Interviewer: The target is a transcriptional repressor from Chloroflexota.

Target sequence: MPQPTLSQRAQRLRDSGYKLTHARLTVLTVIESADGHLTSAELLDRVNETDATIGRASVFRALDLFTRLSLVRPTYIDSSVTPTYVLMPNGHHHHIICTRCSKVIEFEDCGLTPLKQELETRLHVQLTGHLLEFYGLCGDCVDAPPLTEETE

Starting minibinder: QNYVSARVTPNITARLDDRGDLTVSLRRDGVTREATLEADNEGTDPAFDALDYSADDYALIFAAKRTLRALQ

Predicted complex (target, then binder):
Amino acid sequence: MPQPTLSQRAQRLRDSGYKLTHARLTVLTVIESADGHLTSAELLDRVNETDATIGRASVFRALDLFTRLSLVRPTYIDSSVTPTYVLMPNGHHHHIICTRCSKVIEFEDCGLTPLKQELETRLHVQLTGHLLEFYGLCGDCVDAPPLTEETE
Amino acid sequence: QNYVSARVTPNITARLDDRGDLTVSLRRDGVTREATLEADNEGTDPAFDALDYSADDYALIFAAKRTLRALQ
Repeated sequence: MPQPTLSQRAQRLRDSGYKLTHARLTVLTVIESADGHLTSAELLDRVNETDATIGRASVFRALDLFTRLSLVRPTYIDSSVTPTYVLMPNGHHHHIICTRCSKVIEFEDCGLTPLKQELETRLHVQLTGHLLEFYGLCGDCVDAPPLTEETE
Repeated sequence: QNYVSARVTPNITARLDDRGDLTVSLRRDGVTREATLEADNEGTDPAFDALDYSADDYALIFAAKRTLRALQ
């Protein structure tokens, strides 16, 4: 049976000089399979279901590393004091997060290539990445009945 | 030796040294326990896990670690 191809995020982890340990690959695979938002507790539960020998410290060490390498991002939804972890986009895959229902709308091709070129020229730098995320109301929430228009 | 520290909860403190090692102290029932999570540890850490933190406490500890790293 052929070995699975490493995801682009797993390749970025290796290319950043880190070993692809079993714990790191397991954590990354779990969050990539969810294709979105996992709380710390949900992520820990899913990792333990996959391999109970992976300790809690290893899971959170991996999340800390992934956050530092911009593979994932901690996000605080609905005034939570603990984060939900969201996949950082690979390349130009970016997110719009609905502030009412927490729906995630993914988009590509953010249109920033002209800005990138201008900044590289004007500031004499080479840009190797960017982060773009919007917060707003999804189409359902923009058109929602009055009961969904309550604000905090 | 240099480190930065933070109170994570009333009973949990964390400090981060310049090597990236995170030491967490738990005070429970008048007893203080400590464990250190080394920056380059890729395996399990039974001493750290034995402090019996909840998933939420783990999340807060590592959020504090990120803040402490930014202060160095």

Designer: All structures and binding effects here are a model's predictions, and nothing has been measured.

Interviewer: The first step is F48G/A55S/K65R. Binder F48 rests on target A57, A55 on target A41, and K65 forms a salt bridge with target D64. What happens?

Designer: The modelled interaction gets weaker, with no reliable placement of the binder. Glycine removes a ring and may loosen the first helix, but the three mutations can't be separated. The starting sequence remains the working design.

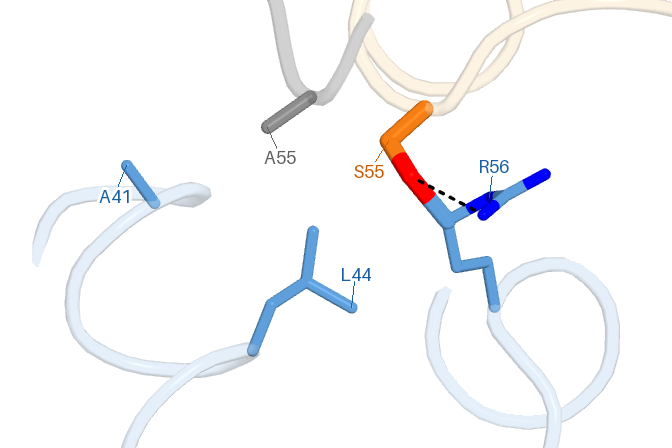
A55S near target A41, L44 and R56, with the old side chain gray, the new one orange and target residues blue. Here and below, any dashes link polar atoms that lie close in one sampled model; the text counts only contacts that most of the models share.

Interviewer: What about L37K? That strand leucine lies against target R61.

Designer: The predicted effect is negative, and the binding position is uncertain. I infer that lysine's long, charged chain can't reproduce leucine's fit. Leucine stays.

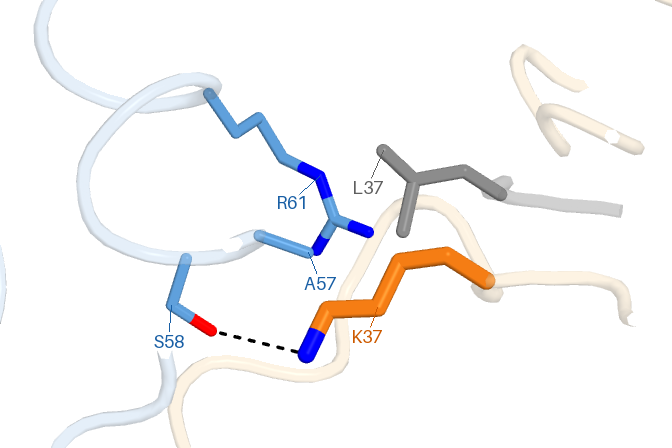
L37K with target A57, S58 and R61.

Interviewer: R69E changes a second-helix arginine that sits close to the target's positive R68.

Designer: The modelled interaction gets stronger. E69 forms a salt bridge with R68, and replacing repulsion with attraction probably outweighs its proximity to the target's negative D64. R69E joins the working design.

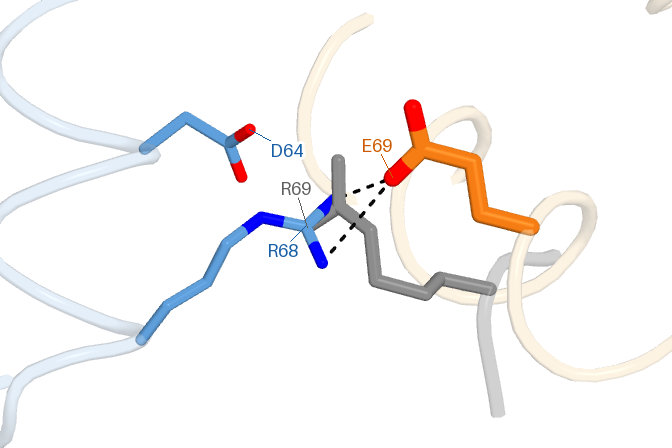
R69E with target D64 and R68.

Interviewer: In D40Y/S54Y/F62K, the two loop residues have no lasting target contact, while F62 lies against target F60, R61 and D64.

Designer: The predicted effect is strongly negative, and the model can't place the binder with confidence. Burying a charge in place of the ring could be costly, though either tyrosine may contribute. None is kept.

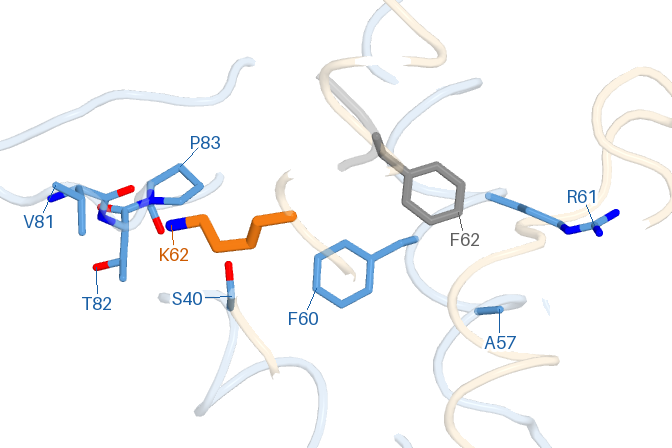
F62K, overlaid on the earlier design's pose, with target S40, A57, F60, R61, V81, T82 and P83.

Interviewer: And L37H/Y58I/R66M? L37 touches target R61, Y58 covers target R56, A57 and F60, and R66 pairs with target D64.

Designer: The modelled interaction gets much weaker, without a dependable pose. Three contacting side chains change together, so I can't single one out. The working design stands.

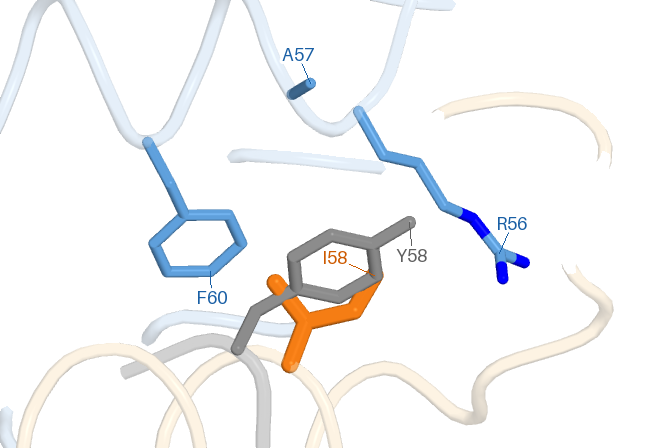
Y58I with target R56, A57 and F60.

Interviewer: A47E alters a first-helix alanine that has no steady contact with the target.

Designer: Here the predicted effect is strongly positive, and A47E is carried forward. E47 makes no steady contact either. Binder A55 gains target L44 and F62 loses target D64, which hardly explains the gain. Extra negative charge might suit this arginine-rich target surface.

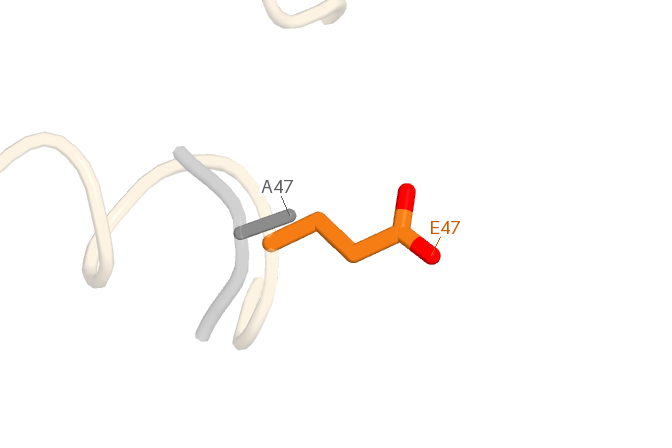
A47E, with no target residue near enough to draw.

Interviewer: How does L37F fare? The leucine now only grazes target A57 and R61.

Designer: The modelled interaction gets far weaker, and no trustworthy pose emerges. Phenylalanine is also hydrophobic, so leucine's size and shape probably matter, perhaps for the binder's own packing too. It is dropped.

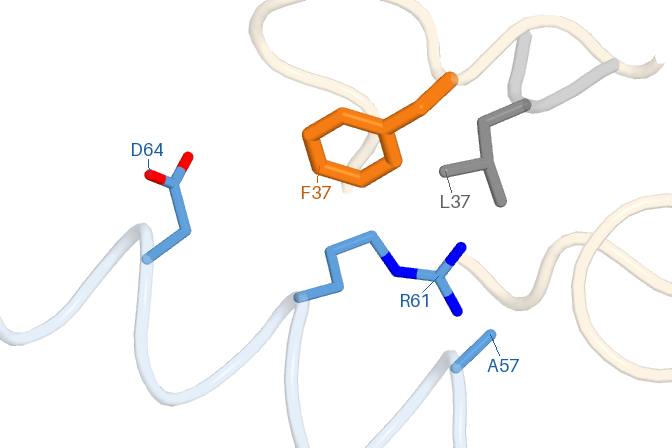
L37F with target A57, R61 and D64.

Interviewer: E42I/T44S/Y53F changes three loop residues. E42 has a salt bridge to target R24, T44 brushes target S58, and Y53 brushes target R56.

Designer: The predicted effect is positive, so all three enter the working design. I42 settles against target K19 and T21, S44 lightly touches S58 and R61, and F53 has a backbone hydrogen bond with R56. Nonpolar packing may repay the lost salt bridge, but this step isolates no mutation.

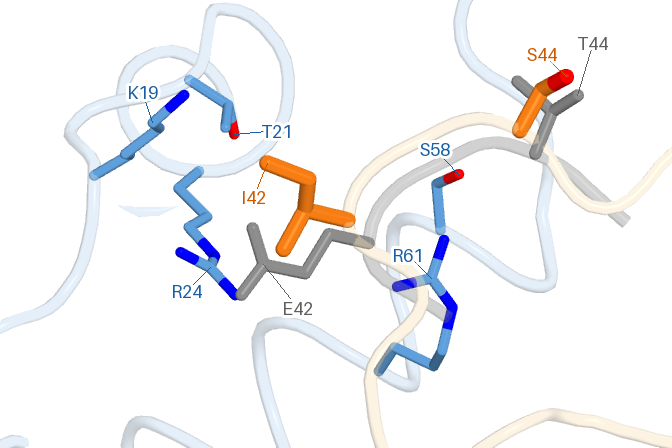
E42I/T44S with target K19, T21, R24, S58 and R61.

Interviewer: Then I42D puts an acid where isoleucine meets target K19 and T21.

Designer: The modelled interaction gets weaker. Aspartate only skims target K19, T21 and R24. Despite the positive charges nearby, this position seems to favor nonpolar packing, so I42 stays.

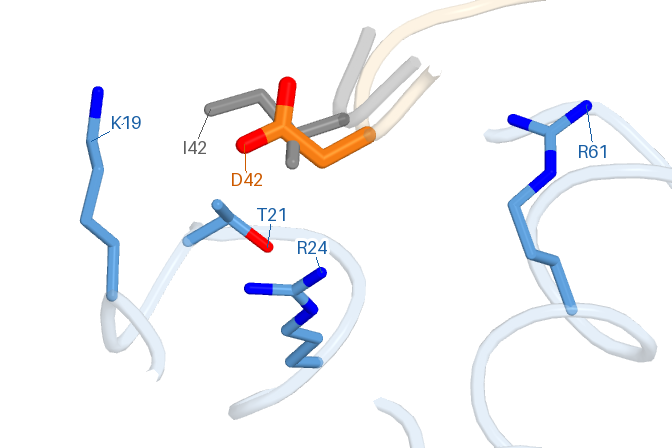
I42D with target K19, T21, R24 and R61.

Interviewer: What does D56F do? This second-helix aspartate rests on target T82.

Designer: Its predicted effect is large and negative. The ring reaches target V81 as well as T82, but binder R66 loses its salt bridge to target D64. Bulk may shift the helix, or the lost charge may matter. D56 is retained.

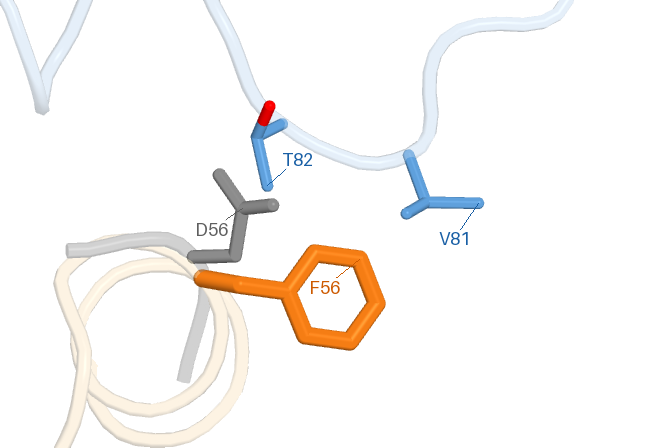
D56F with target V81 and T82.

Interviewer: L37E places an acid where leucine lies against target R61.

Designer: The modelled interaction gets much weaker. E37 forms a salt bridge with R61, as does binder D49, but N41 and D45 lose their bonds to that arginine, and F48 leaves target A57. As with the other replacements, leucine's fit seems hard to reproduce, and it stays.

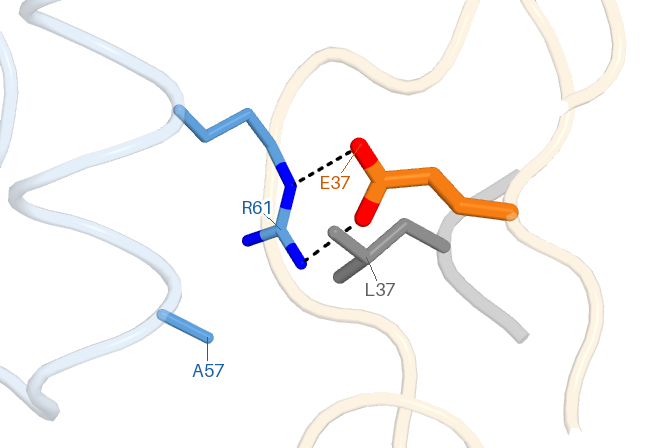
L37E with target A57 and R61.

Interviewer: Consider A55V/D56Y/A63V, all in the second helix. A55 touches target S40 and A41, D56 touches target T82, and A63 just reaches target Y76.

Designer: Together they have a strongly negative predicted effect. V55 now meets target S40 and L44, Y56 meets V81, and V63 still skims Y76. Binder D52 loses its salt bridge to target R56, and L60 leaves target T82. The larger side chains may unseat the helix, and none is adopted.

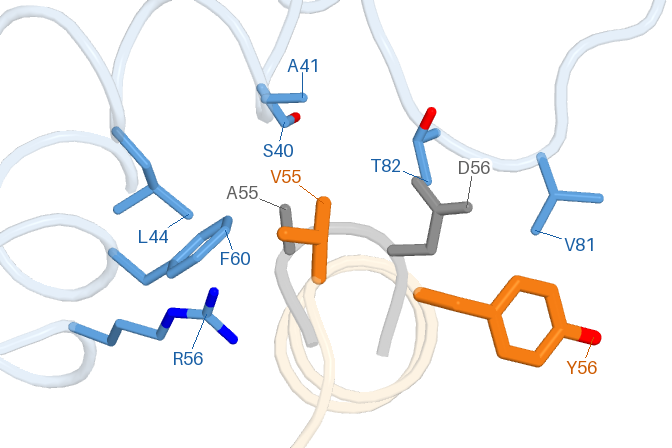
A55V/D56Y with target S40, A41, L44, R56, F60, V81 and T82.

Interviewer: What about I42M/Y58G/E69Q? I42 contacts target K19 and T21, Y58 spans target R56, A57 and F60, and E69 pairs with target R68.

Designer: The modelled interaction gets far weaker. M42 keeps only K19, G58 scarcely reaches F60, and Q69 has no lasting contact. Each gives something up, so all may contribute. The working design is unchanged.

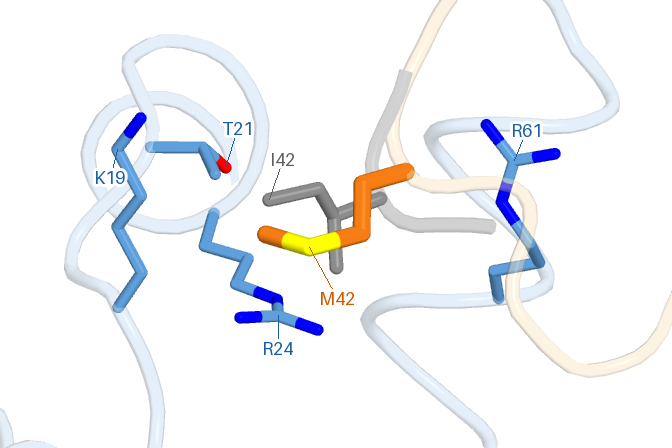
I42M with target K19, T21, R24 and R61.

Interviewer: In N41D/D45I/Y58L, N41 has a backbone hydrogen bond with target R61. D45 pairs with that arginine and touches target A57, while Y58 covers target R56, A57 and F60.

Designer: The predicted effect is sharply negative, so these are discarded. D41 keeps the hydrogen bond and adds a salt bridge to R61, but I45 merely rests on R61, and L58 misses A57. Binder E69 also loses its pairing with target R68. The new bridge apparently can't offset the losses.

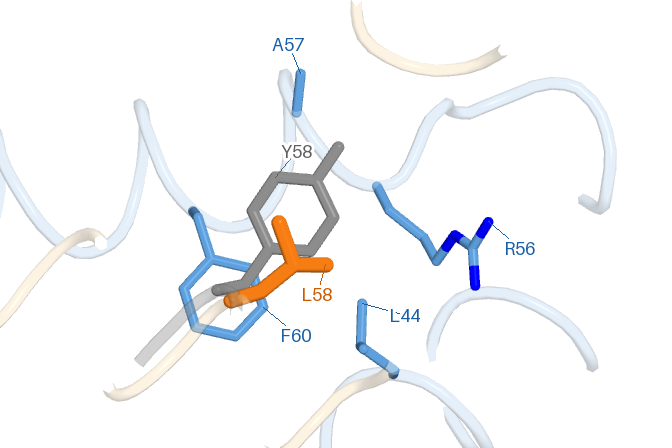
Y58L with target L44, R56, A57 and F60.

Interviewer: N41L/D52A/R66E changes that same asparagine at target R61, plus the residues forming salt bridges with target R56 and D64, respectively.

Designer: The modelled interaction gets much weaker, and the binder's placement is unresolved. Both salt bridges become impossible and E66 could repel D64, though the individual costs are unknown. Nothing carries forward.

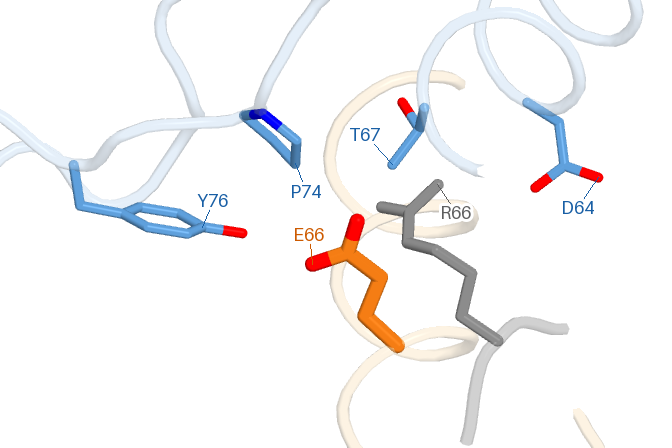
R66E with target D64, T67, P74 and Y76.

Interviewer: And F53K/A59P/F62Y? F53 has its backbone bond with target R56, A59 touches target T82, and F62 lies on target F60, R61 and D64.

Designer: That has a large negative predicted effect, with no convincing pose. Proline could distort the second helix, lysine could repel R56, and tyrosine adds a hydroxyl to accommodate. Any might be responsible, and none is kept.

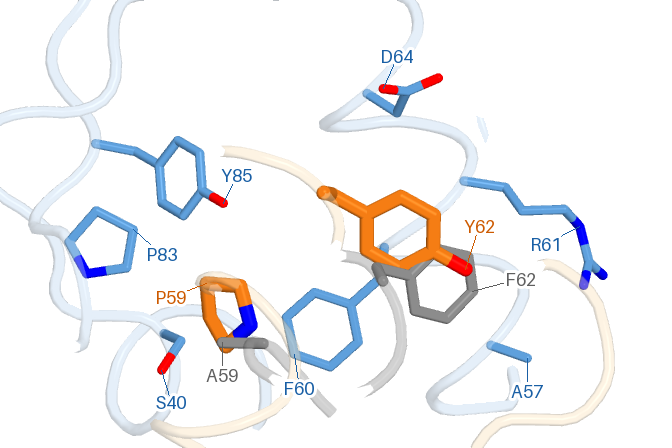
A59P/F62Y with target S40, A57, F60, R61, D64, P83 and Y85.

Interviewer: F48M replaces the first-helix ring resting on target A57.

Designer: The modelled interaction is essentially unchanged. Methionine touches A57 only lightly, suggesting that the ring isn't essential if another sizeable nonpolar side chain takes its place. F48 stays.

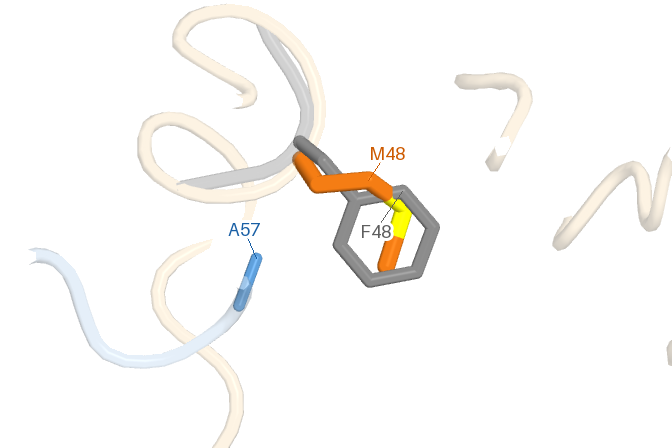
F48M with target A57.

Interviewer: Which design comes out best overall?

Designer: The one carrying E42I/T44S/A47E/Y53F/R69E. Its modelled interaction is much stronger than the starting design's, and its interface is predicted with confidence.

Final sequence: QNYVSARVTPNITARLDDRGDLTVSLRRDGVTREATLEADNIGSDPEFDALDFSADDYALIFAAKRTLEALQ

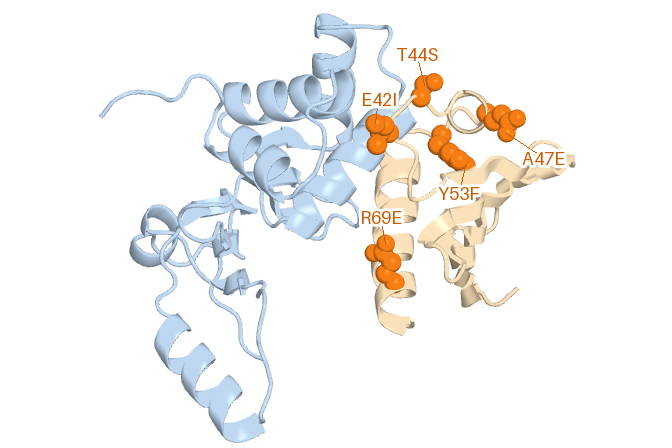
The final complex, with the target pale blue, the binder pale orange and side chains that differ from the start as orange spheres.

Interviewer: So what does this target want from a binder?

Designer: The predictions favor aromatic side chains at binder 58 and 62 over the target's R56, A57, F60 and R61 patch, with small alanines at 55 and 59, although those positions change only in combinations. Single mutations support leucine at 37 against target R61, isoleucine at 42 against target K19 and T21, and aspartate at 56 by target T82. Position 48 accepts phenylalanine or methionine.

Around that core, the predictions favor matched charges: binder D45 with target R61, D52 with target R56, E69 with target R68, and K65 and R66 with target D64. Glutamate at binder 47 helps without steady contact. They argue against added bulk along the second helix, a positive charge facing target R68, and trading well-fitted nonpolar packing for an acid just because a basic residue is nearby.